The target is a NIL domain-containing protein from Verrucomicrobiota.

Target sequence: MPSPKKKPAAPSDAKAEPKLPPDPRQSKSRLWLTFPAPLITRPVIWELGQKFKVVFNLRQVSVGKDIGIVCLELDGARSEIRAAINWLESLGIEVEPVEISVLES

Starting binder: GVEDRIREKAEELAELRKEIGDEDEFNRVLNRAVQEFMEELKSEGFSESEAFYYALLLAQEAFELVNRQ

Here is the predicted structure of the unmutated complex.
């Protein structure tokens, strides 16, 4: 496929533009994470962003004294997301996927 | 203190939610603000762990305020 040297000018993508096809190698996964108490004060989510080639976004945060619950969205290659999930589980964090659309598989 | 700063920034984000109708756009703004707060604290001499924890508390407070609206 020839490399495009020029693209049509597109408006800022700050607004919703659902017409664009998804990137075939990029994926989004939204996850419920349950942190045991010893991990609440450790910056696990920022460590995850440093260890894996994923972008993370906090969607909900509820941290208490005994348990932390975070809704986290990961954007990246499926293999990087899978590795990040495996790493989180290896630390003792429970990971449960939110209902998955085709774009997030 | 830091707790007052967290409350003030969370209130600002909750007001911004009213101006930004798109949920994904607001989420990007919130996540950027959380990251910036963490970097501010680190530049002020807070430990990396403290800065991360306070940044999570900012996100939590902002989401709680938004959910009440």
């Amino acid at each position: 496929m020839p490399s495009p040297k020029k693209k049509p000018a597109a408006p800022s993508d700050a607004k919703a533009e659902p017409k664009l096809p998804p990137d075939p190698r990029q994926s989004k996964s939204r996850l419920w994470l349950t942190f045991p108490a010893p991990l609440i004060t450790r910056p696990v989510i920022w460590e995850l962003g440093q260890k894996f080639k994923v972008v993370f976004n906090l969607r909900q945060v509820s941290v208490g004294k005994d348990i932390g619950i975070v809704c986290l969205e990961l954007d990246g290659a499926r293999s990087e997301i899978r590795a990040a999930i495996n790493w989180l589980e290896s630390l003792g964090i429970e990971v449960e996927p939110v209902e998955i659309s085709v774009l997030e598989s | 203190g830091v707790e007052d700063r967290i409350r003030e920034k969370a209130e600002e984000l909750a007001e911004l939610r009213k101006e930004i109708g798109d949920e994904d756009e607001f989420n990007r703004v919130l996540n950027r603000a959380v990251q910036e707060f963490m970097e501010e604290l680190k530049s002020e001499g807070f430990s990396e762990s403290e800065a991360f924890y306070y940044a999570l508390l900012l996100a939590q407070e902002a989401f709680e305020l938004v959910n009440r609206q």

All structures and binding effects here are computed estimates, and only experiments could confirm them.

## Trial 1: L56W

All told, the L56W variant is predicted to bind far more weakly than the starting design, our first reference. Binder L56, in helix 3, only grazes target W46, L58 and V61. Tryptophan reaches target F35, I40, I45, W46, V63 and V70 and hydrogen-bonds to the I40 backbone. However, binder A59 loses target V61 and binder Q60 loses target S62, so the ring may fit at its neighbours' expense.

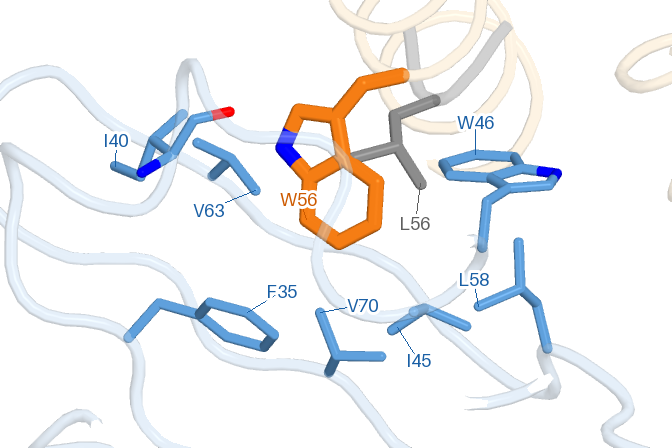
L56W near target F35, I40, I45 and W46, with the old side chain gray, the new one orange and target residues blue. In every panel, a dashed line is a polar contact in that particular model; some don't hold up in repeat predictions, and the text doesn't count them.

## Trial 2: A59L

The A59L variant is computed to be a much weaker binder than the reference. Binder A59 rests against target V61 from helix 3. With leucine, the model finds no reliable placement for the binder, perhaps because there is little room beyond a methyl group.

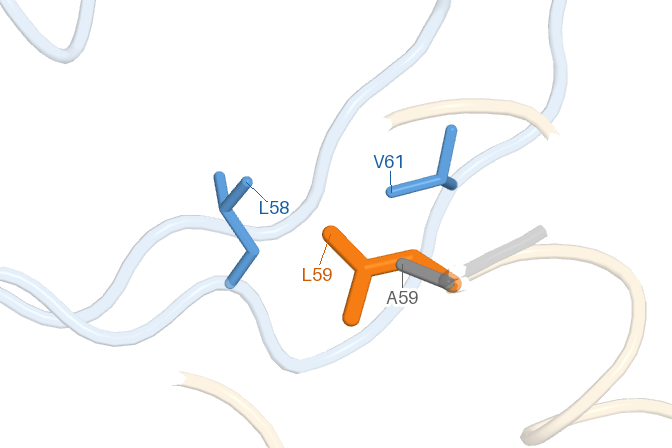
A59L beside target L58 and V61.

## Trial 3: L56F

Were the binder to take on L56F, the expected result would be a large loss of binding. Phenylalanine trades leucine's light contacts for packing against target I45, V61, V63 and V70. That looks like a good hydrophobic match, and the contacts alone don't explain the loss.

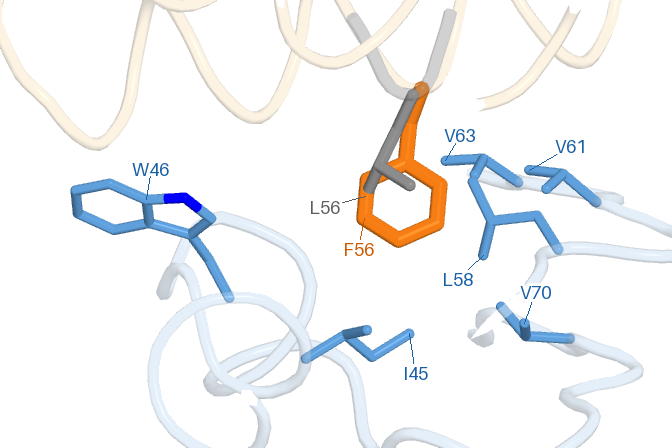
L56F among target I45, V61, V63 and V70.

## Trial 4: Q60I

After Q60I, predicted affinity is far lower. Binder Q60, in helix 3, lies against target V61 and S62 and hydrogen-bonds to the V63 backbone. Isoleucine has no polar group to offer that strand, which may be why the complex becomes uncertain.

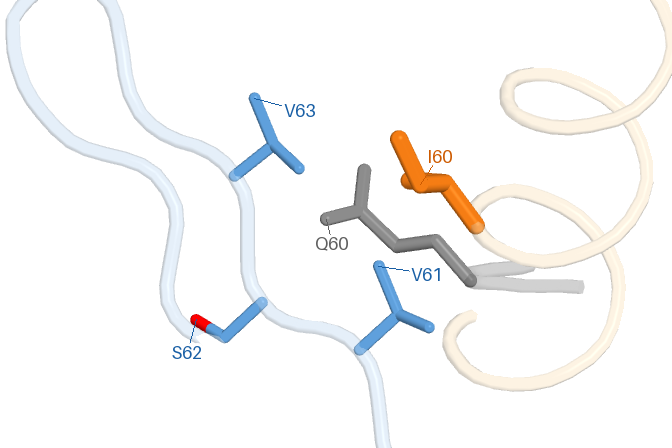
Q60I beside target V61, S62 and V63.

## Trial 5: N31H

The N31H variant binds much more weakly in the model. Binder N31, in helix 2, sits against target N57 and L58 and hydrogen-bonds to the L58 backbone. Histidine gives no dependable binding arrangement. Its ring can form hydrogen bonds, but probably not with the compact amide's geometry.

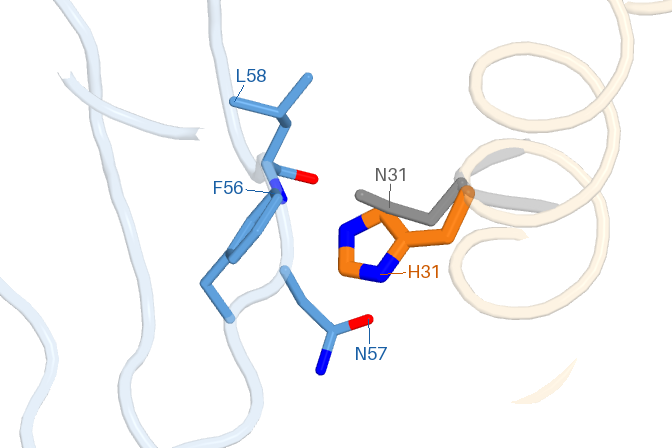
N31H laid onto the earlier design's pose, near target F56, N57 and L58.

## Trial 6: L56I

The L56I variant is predicted to be a far weaker binder than the reference. Isoleucine touches target I40 instead of leucine's partners, and the binder shifts, breaking binder A59's contact with target V61 and binder Q60's with target S62. The two side chains are isomers, so shape seems to matter here as well as size.

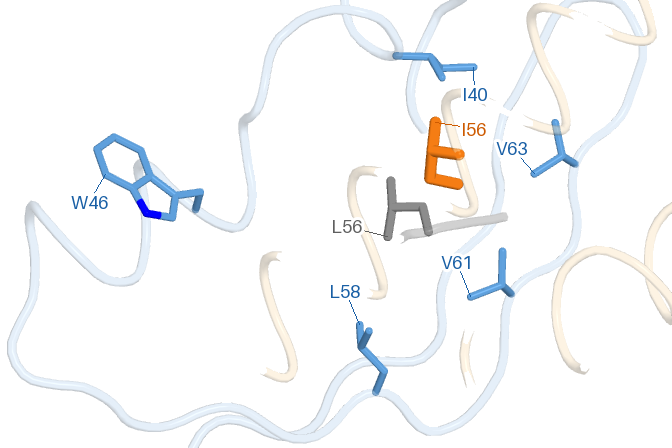
L56I with target I40, W46, L58 and V61.

## Trial 7: N27R

With N27R, the binder would be expected to lose much of its binding. Binder N27, in helix 2, hydrogen-bonds to target R59 and the L58 backbone. Arginine still touches R59, but drops both bonds and brings positive charges together. Either effect could contribute.

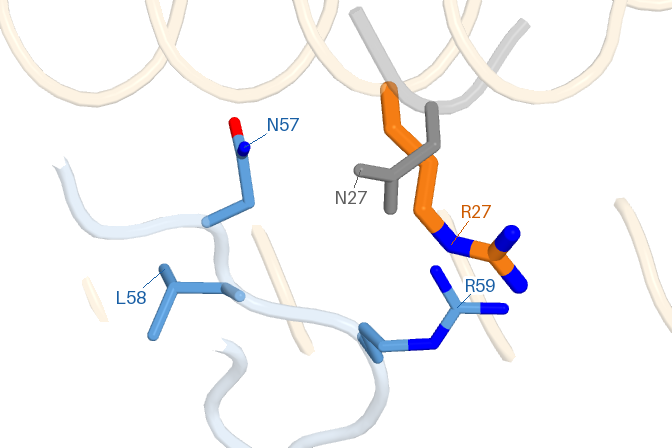
N27R beside target L58 and R59.

## Trial 8: F63P

After F63P, computed affinity falls sharply. Binder F63, in helix 3, covers target L58, R59, Q60 and V61. With proline, the docking is unreliable. Proline lacks the backbone NH a helix needs, so the cause may be a distorted helix rather than the missing ring.

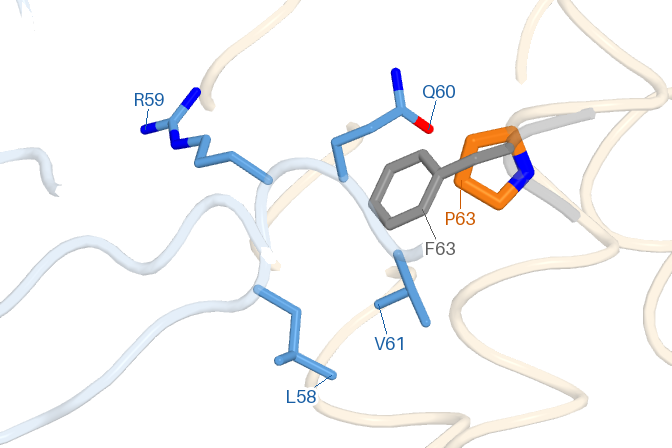
F63P laid onto the earlier design's pose, near target L58, R59, Q60 and V61.

## Trial 9: Q60F

All told, the Q60F variant is modelled as binding far more weakly, and its position on the target is uncertain. Like isoleucine, phenylalanine cannot reproduce the glutamine's hydrogen bond to the target V63 backbone. Hydrophobic bulk appears to be a poor substitute for it.

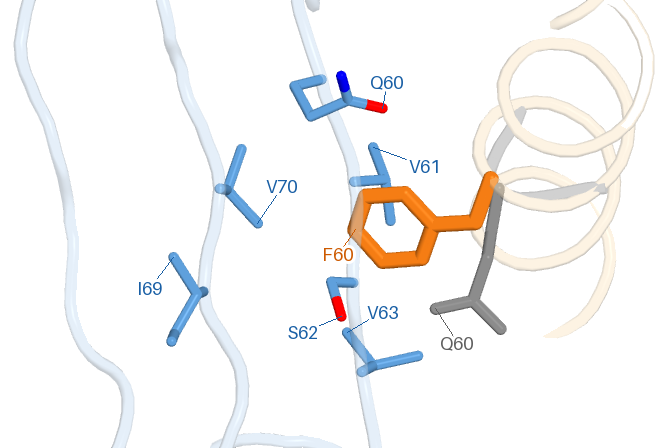
Q60F laid onto the earlier design's pose, near target V61, S62 and V63.

## Trial 10: A59N

The A59N variant is a much weaker predicted binder than the reference. Asparagine puts a polar amide where alanine meets target V61, and no convincing complex emerges. Polar and nonpolar replacements have now fared alike, which points to limited space.

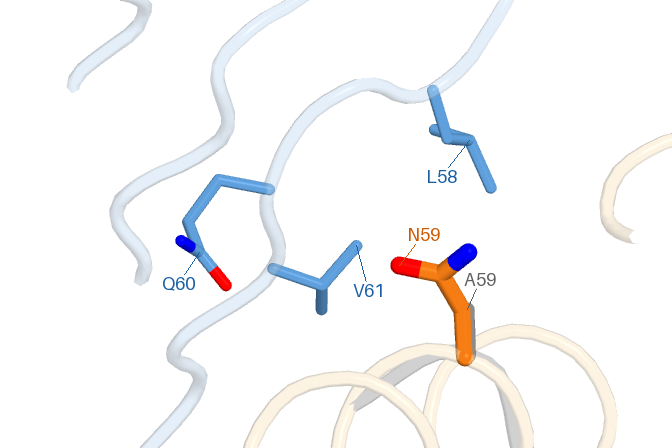
A59N laid onto the earlier design's pose, near target L58, Q60 and V61.

## Trial 11: Q35R

Were the binder to take on Q35R, the predicted result would be an improvement in binding. Binder Q35, in helix 2, hydrogen-bonds to target W46. Arginine instead lies against target F56 and hydrogen-bonds to its backbone. A long side chain tipped with donors suits a strand's exposed carbonyl, and this apparently outweighs binder A59 losing touch with target V61. The Q35R variant becomes the reference.

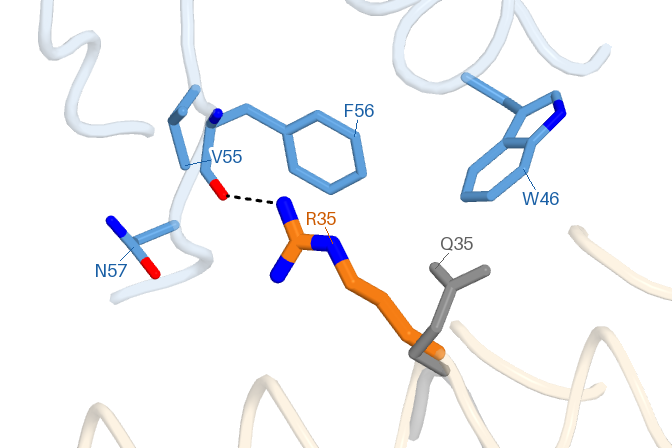
Q35R near target W46, V55, F56 and N57.

## Trial 12: L56I with R35 present

After L56I, modelled affinity is lower than the new reference's. Binder L56 now contacts target L58 and V61, and isoleucine keeps only L58. Binder F63 picks up V61, but that seems not to compensate. Leucine's branch, farther from the backbone, may span this patch better.

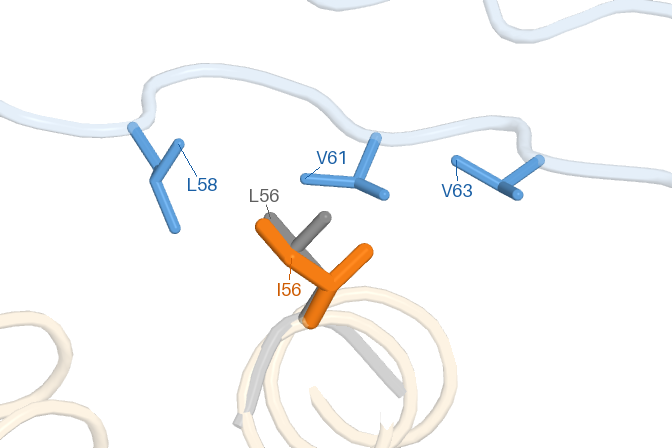
L56I beside target L58, V61 and V63.

## Trial 13: M38E

The M38E variant is expected to bind far more weakly. Binder M38, in helix 2, leans on target W46, and with glutamate the binder has no well-defined placement. Partly burying a negative charge against that ring is likely costly.

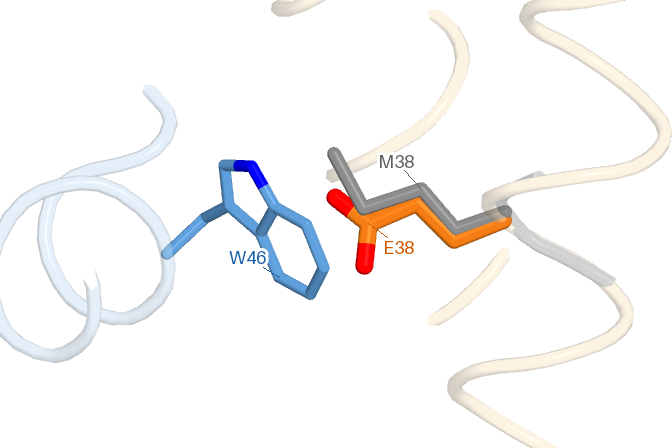
M38E laid onto the earlier design's pose, beside target W46.

## Trial 14: E48Y

The E48Y variant is about the same as the reference in predicted binding. Binder E48, in helix 3, touches target W46, and so does tyrosine. The aromatic ring finds no new partner and is not carried forward.

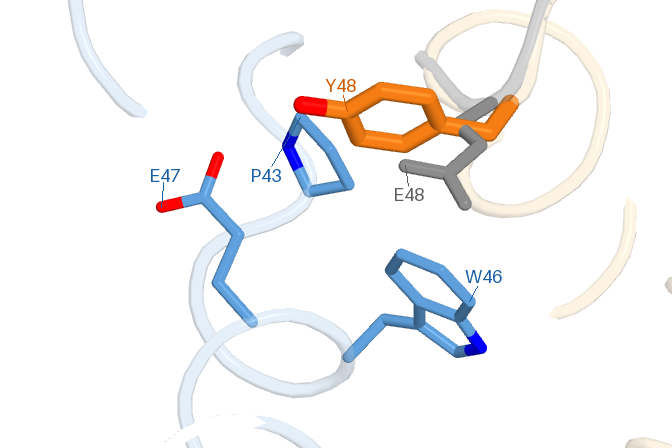
E48Y near target P43, W46 and E47.

## Trial 15: Q60E

Were the binder to take on Q60E, the computed result would be a loss of binding. Glutamate keeps the contacts with target V61 and S62 and the hydrogen bond to the V63 backbone, so contacts don't explain this. One possibility is that a charged group pays more than a neutral amide for shedding water here.

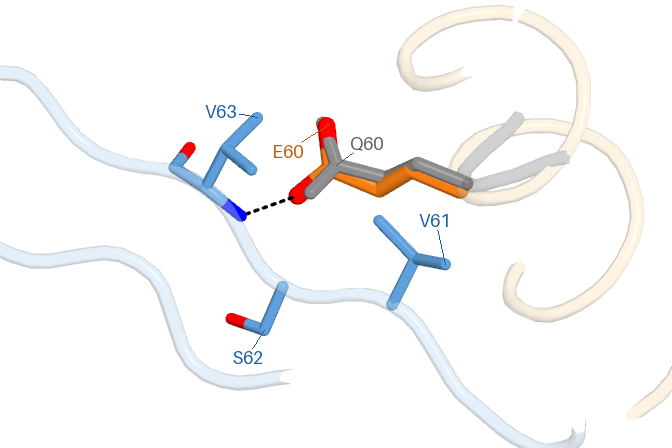
Q60E beside target V61, S62 and V63.

## Trial 16: L56Y

After L56Y, predicted affinity is much lower. Tyrosine gives up target L58, keeps V61 and reaches I45 and V63, while binder A59 regains target V61. As with the other aromatics, a wider reach brings no benefit, though the contacts don't reveal why.

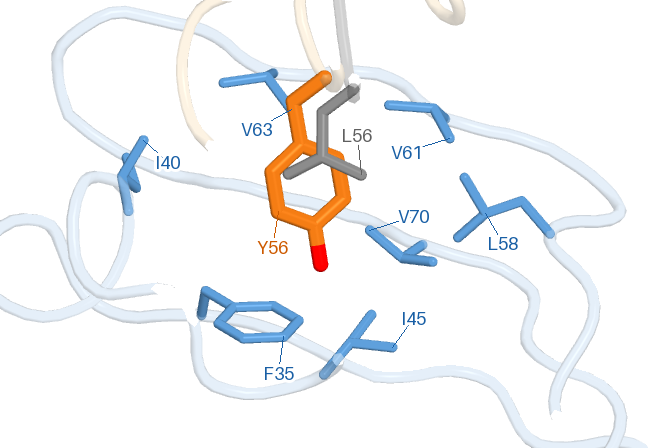
L56Y among target I45, L58, V61 and V63.

## Trial 17: F63Q

All told, the F63Q variant binds about as well as the reference in the model. The ring's packing against target L58, R59 and Q60 gives way to a hydrogen bond to the R59 backbone. The exchange looks even, which supports the idea that proline's trouble was the helix. The reference keeps F63.

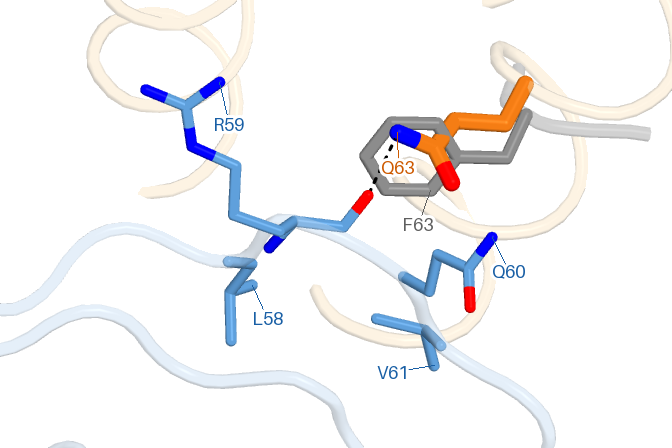
F63Q beside target L58, R59, Q60 and V61.

## Trial 18: R35M

The R35M variant is predicted to be a weaker binder than the reference. Methionine touches target W46 and F56 but cannot make arginine's hydrogen bond to the F56 backbone. Glutamine also lacked that bond, so it probably accounts for some of arginine's advantage.

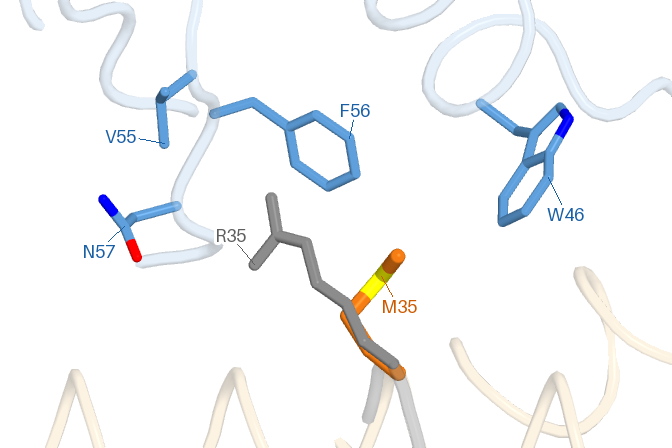
R35M near target W46 and F56.

## Trial 19: M38V

With M38V, the binder would be expected to gain in binding. Valine keeps methionine's contact with target W46, while binder V34 gains target L58 and binder E48 forms a hydrogen bond to W46. A shorter, still nonpolar side chain may let these neighbours settle closer. This replacement is carried forward.

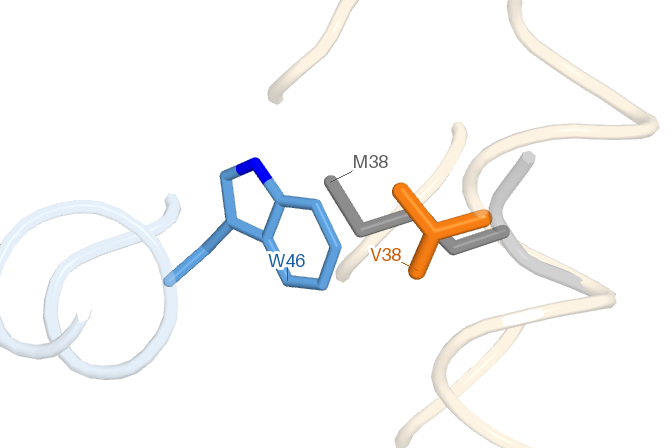
M38V beside target W46.

## What this target wants

The best design overall is Q35R+M38V, predicted to bind far better than the starting binder.

Final binder: GVEDRIREKAEELAELRKEIGDEDEFNRVLNRAVREFVEELKSEGFSESEAFYYALLLAQEAFELVNRQ

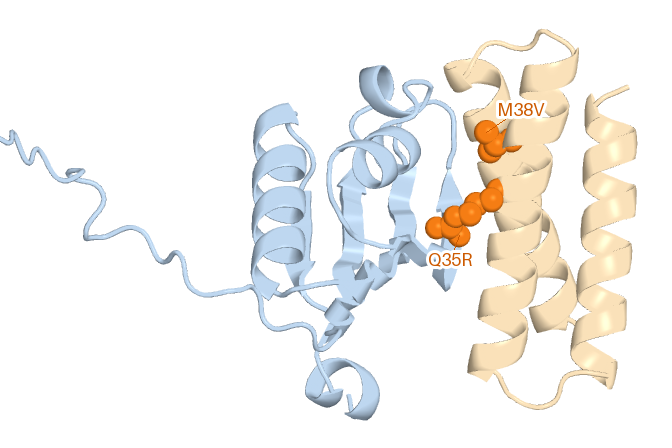
The whole final complex, with the target pale blue, the binder pale orange and the side chains that differ from the start as orange spheres.

Along the target's strands, the predictions favor polar side chains that can reach the backbone: binder R35 to target F56, N27 and N31 to target L58, and a neutral Q60 to target V63. Target R59 forms a salt bridge with binder D24 and hydrogen-bonds to N27, where a positive charge is disfavored.

Around target W46, they favor a compact hydrophobic residue at binder position 38, with E48 or tyrosine about equally acceptable nearby. Binder F52 covers target P43, I45, W46 and F56, and Y53 meets target I40, though neither was varied. Near target L58 and V61, the predictions favor leucine at binder position 56 and alanine at 59, while 63 accepts phenylalanine or glutamine.

They argue against aromatics or isoleucine at binder position 56, larger residues at 59, histidine at 31, glutamate at 38 or 60, hydrophobic replacements at 35 or 60, and proline at 63.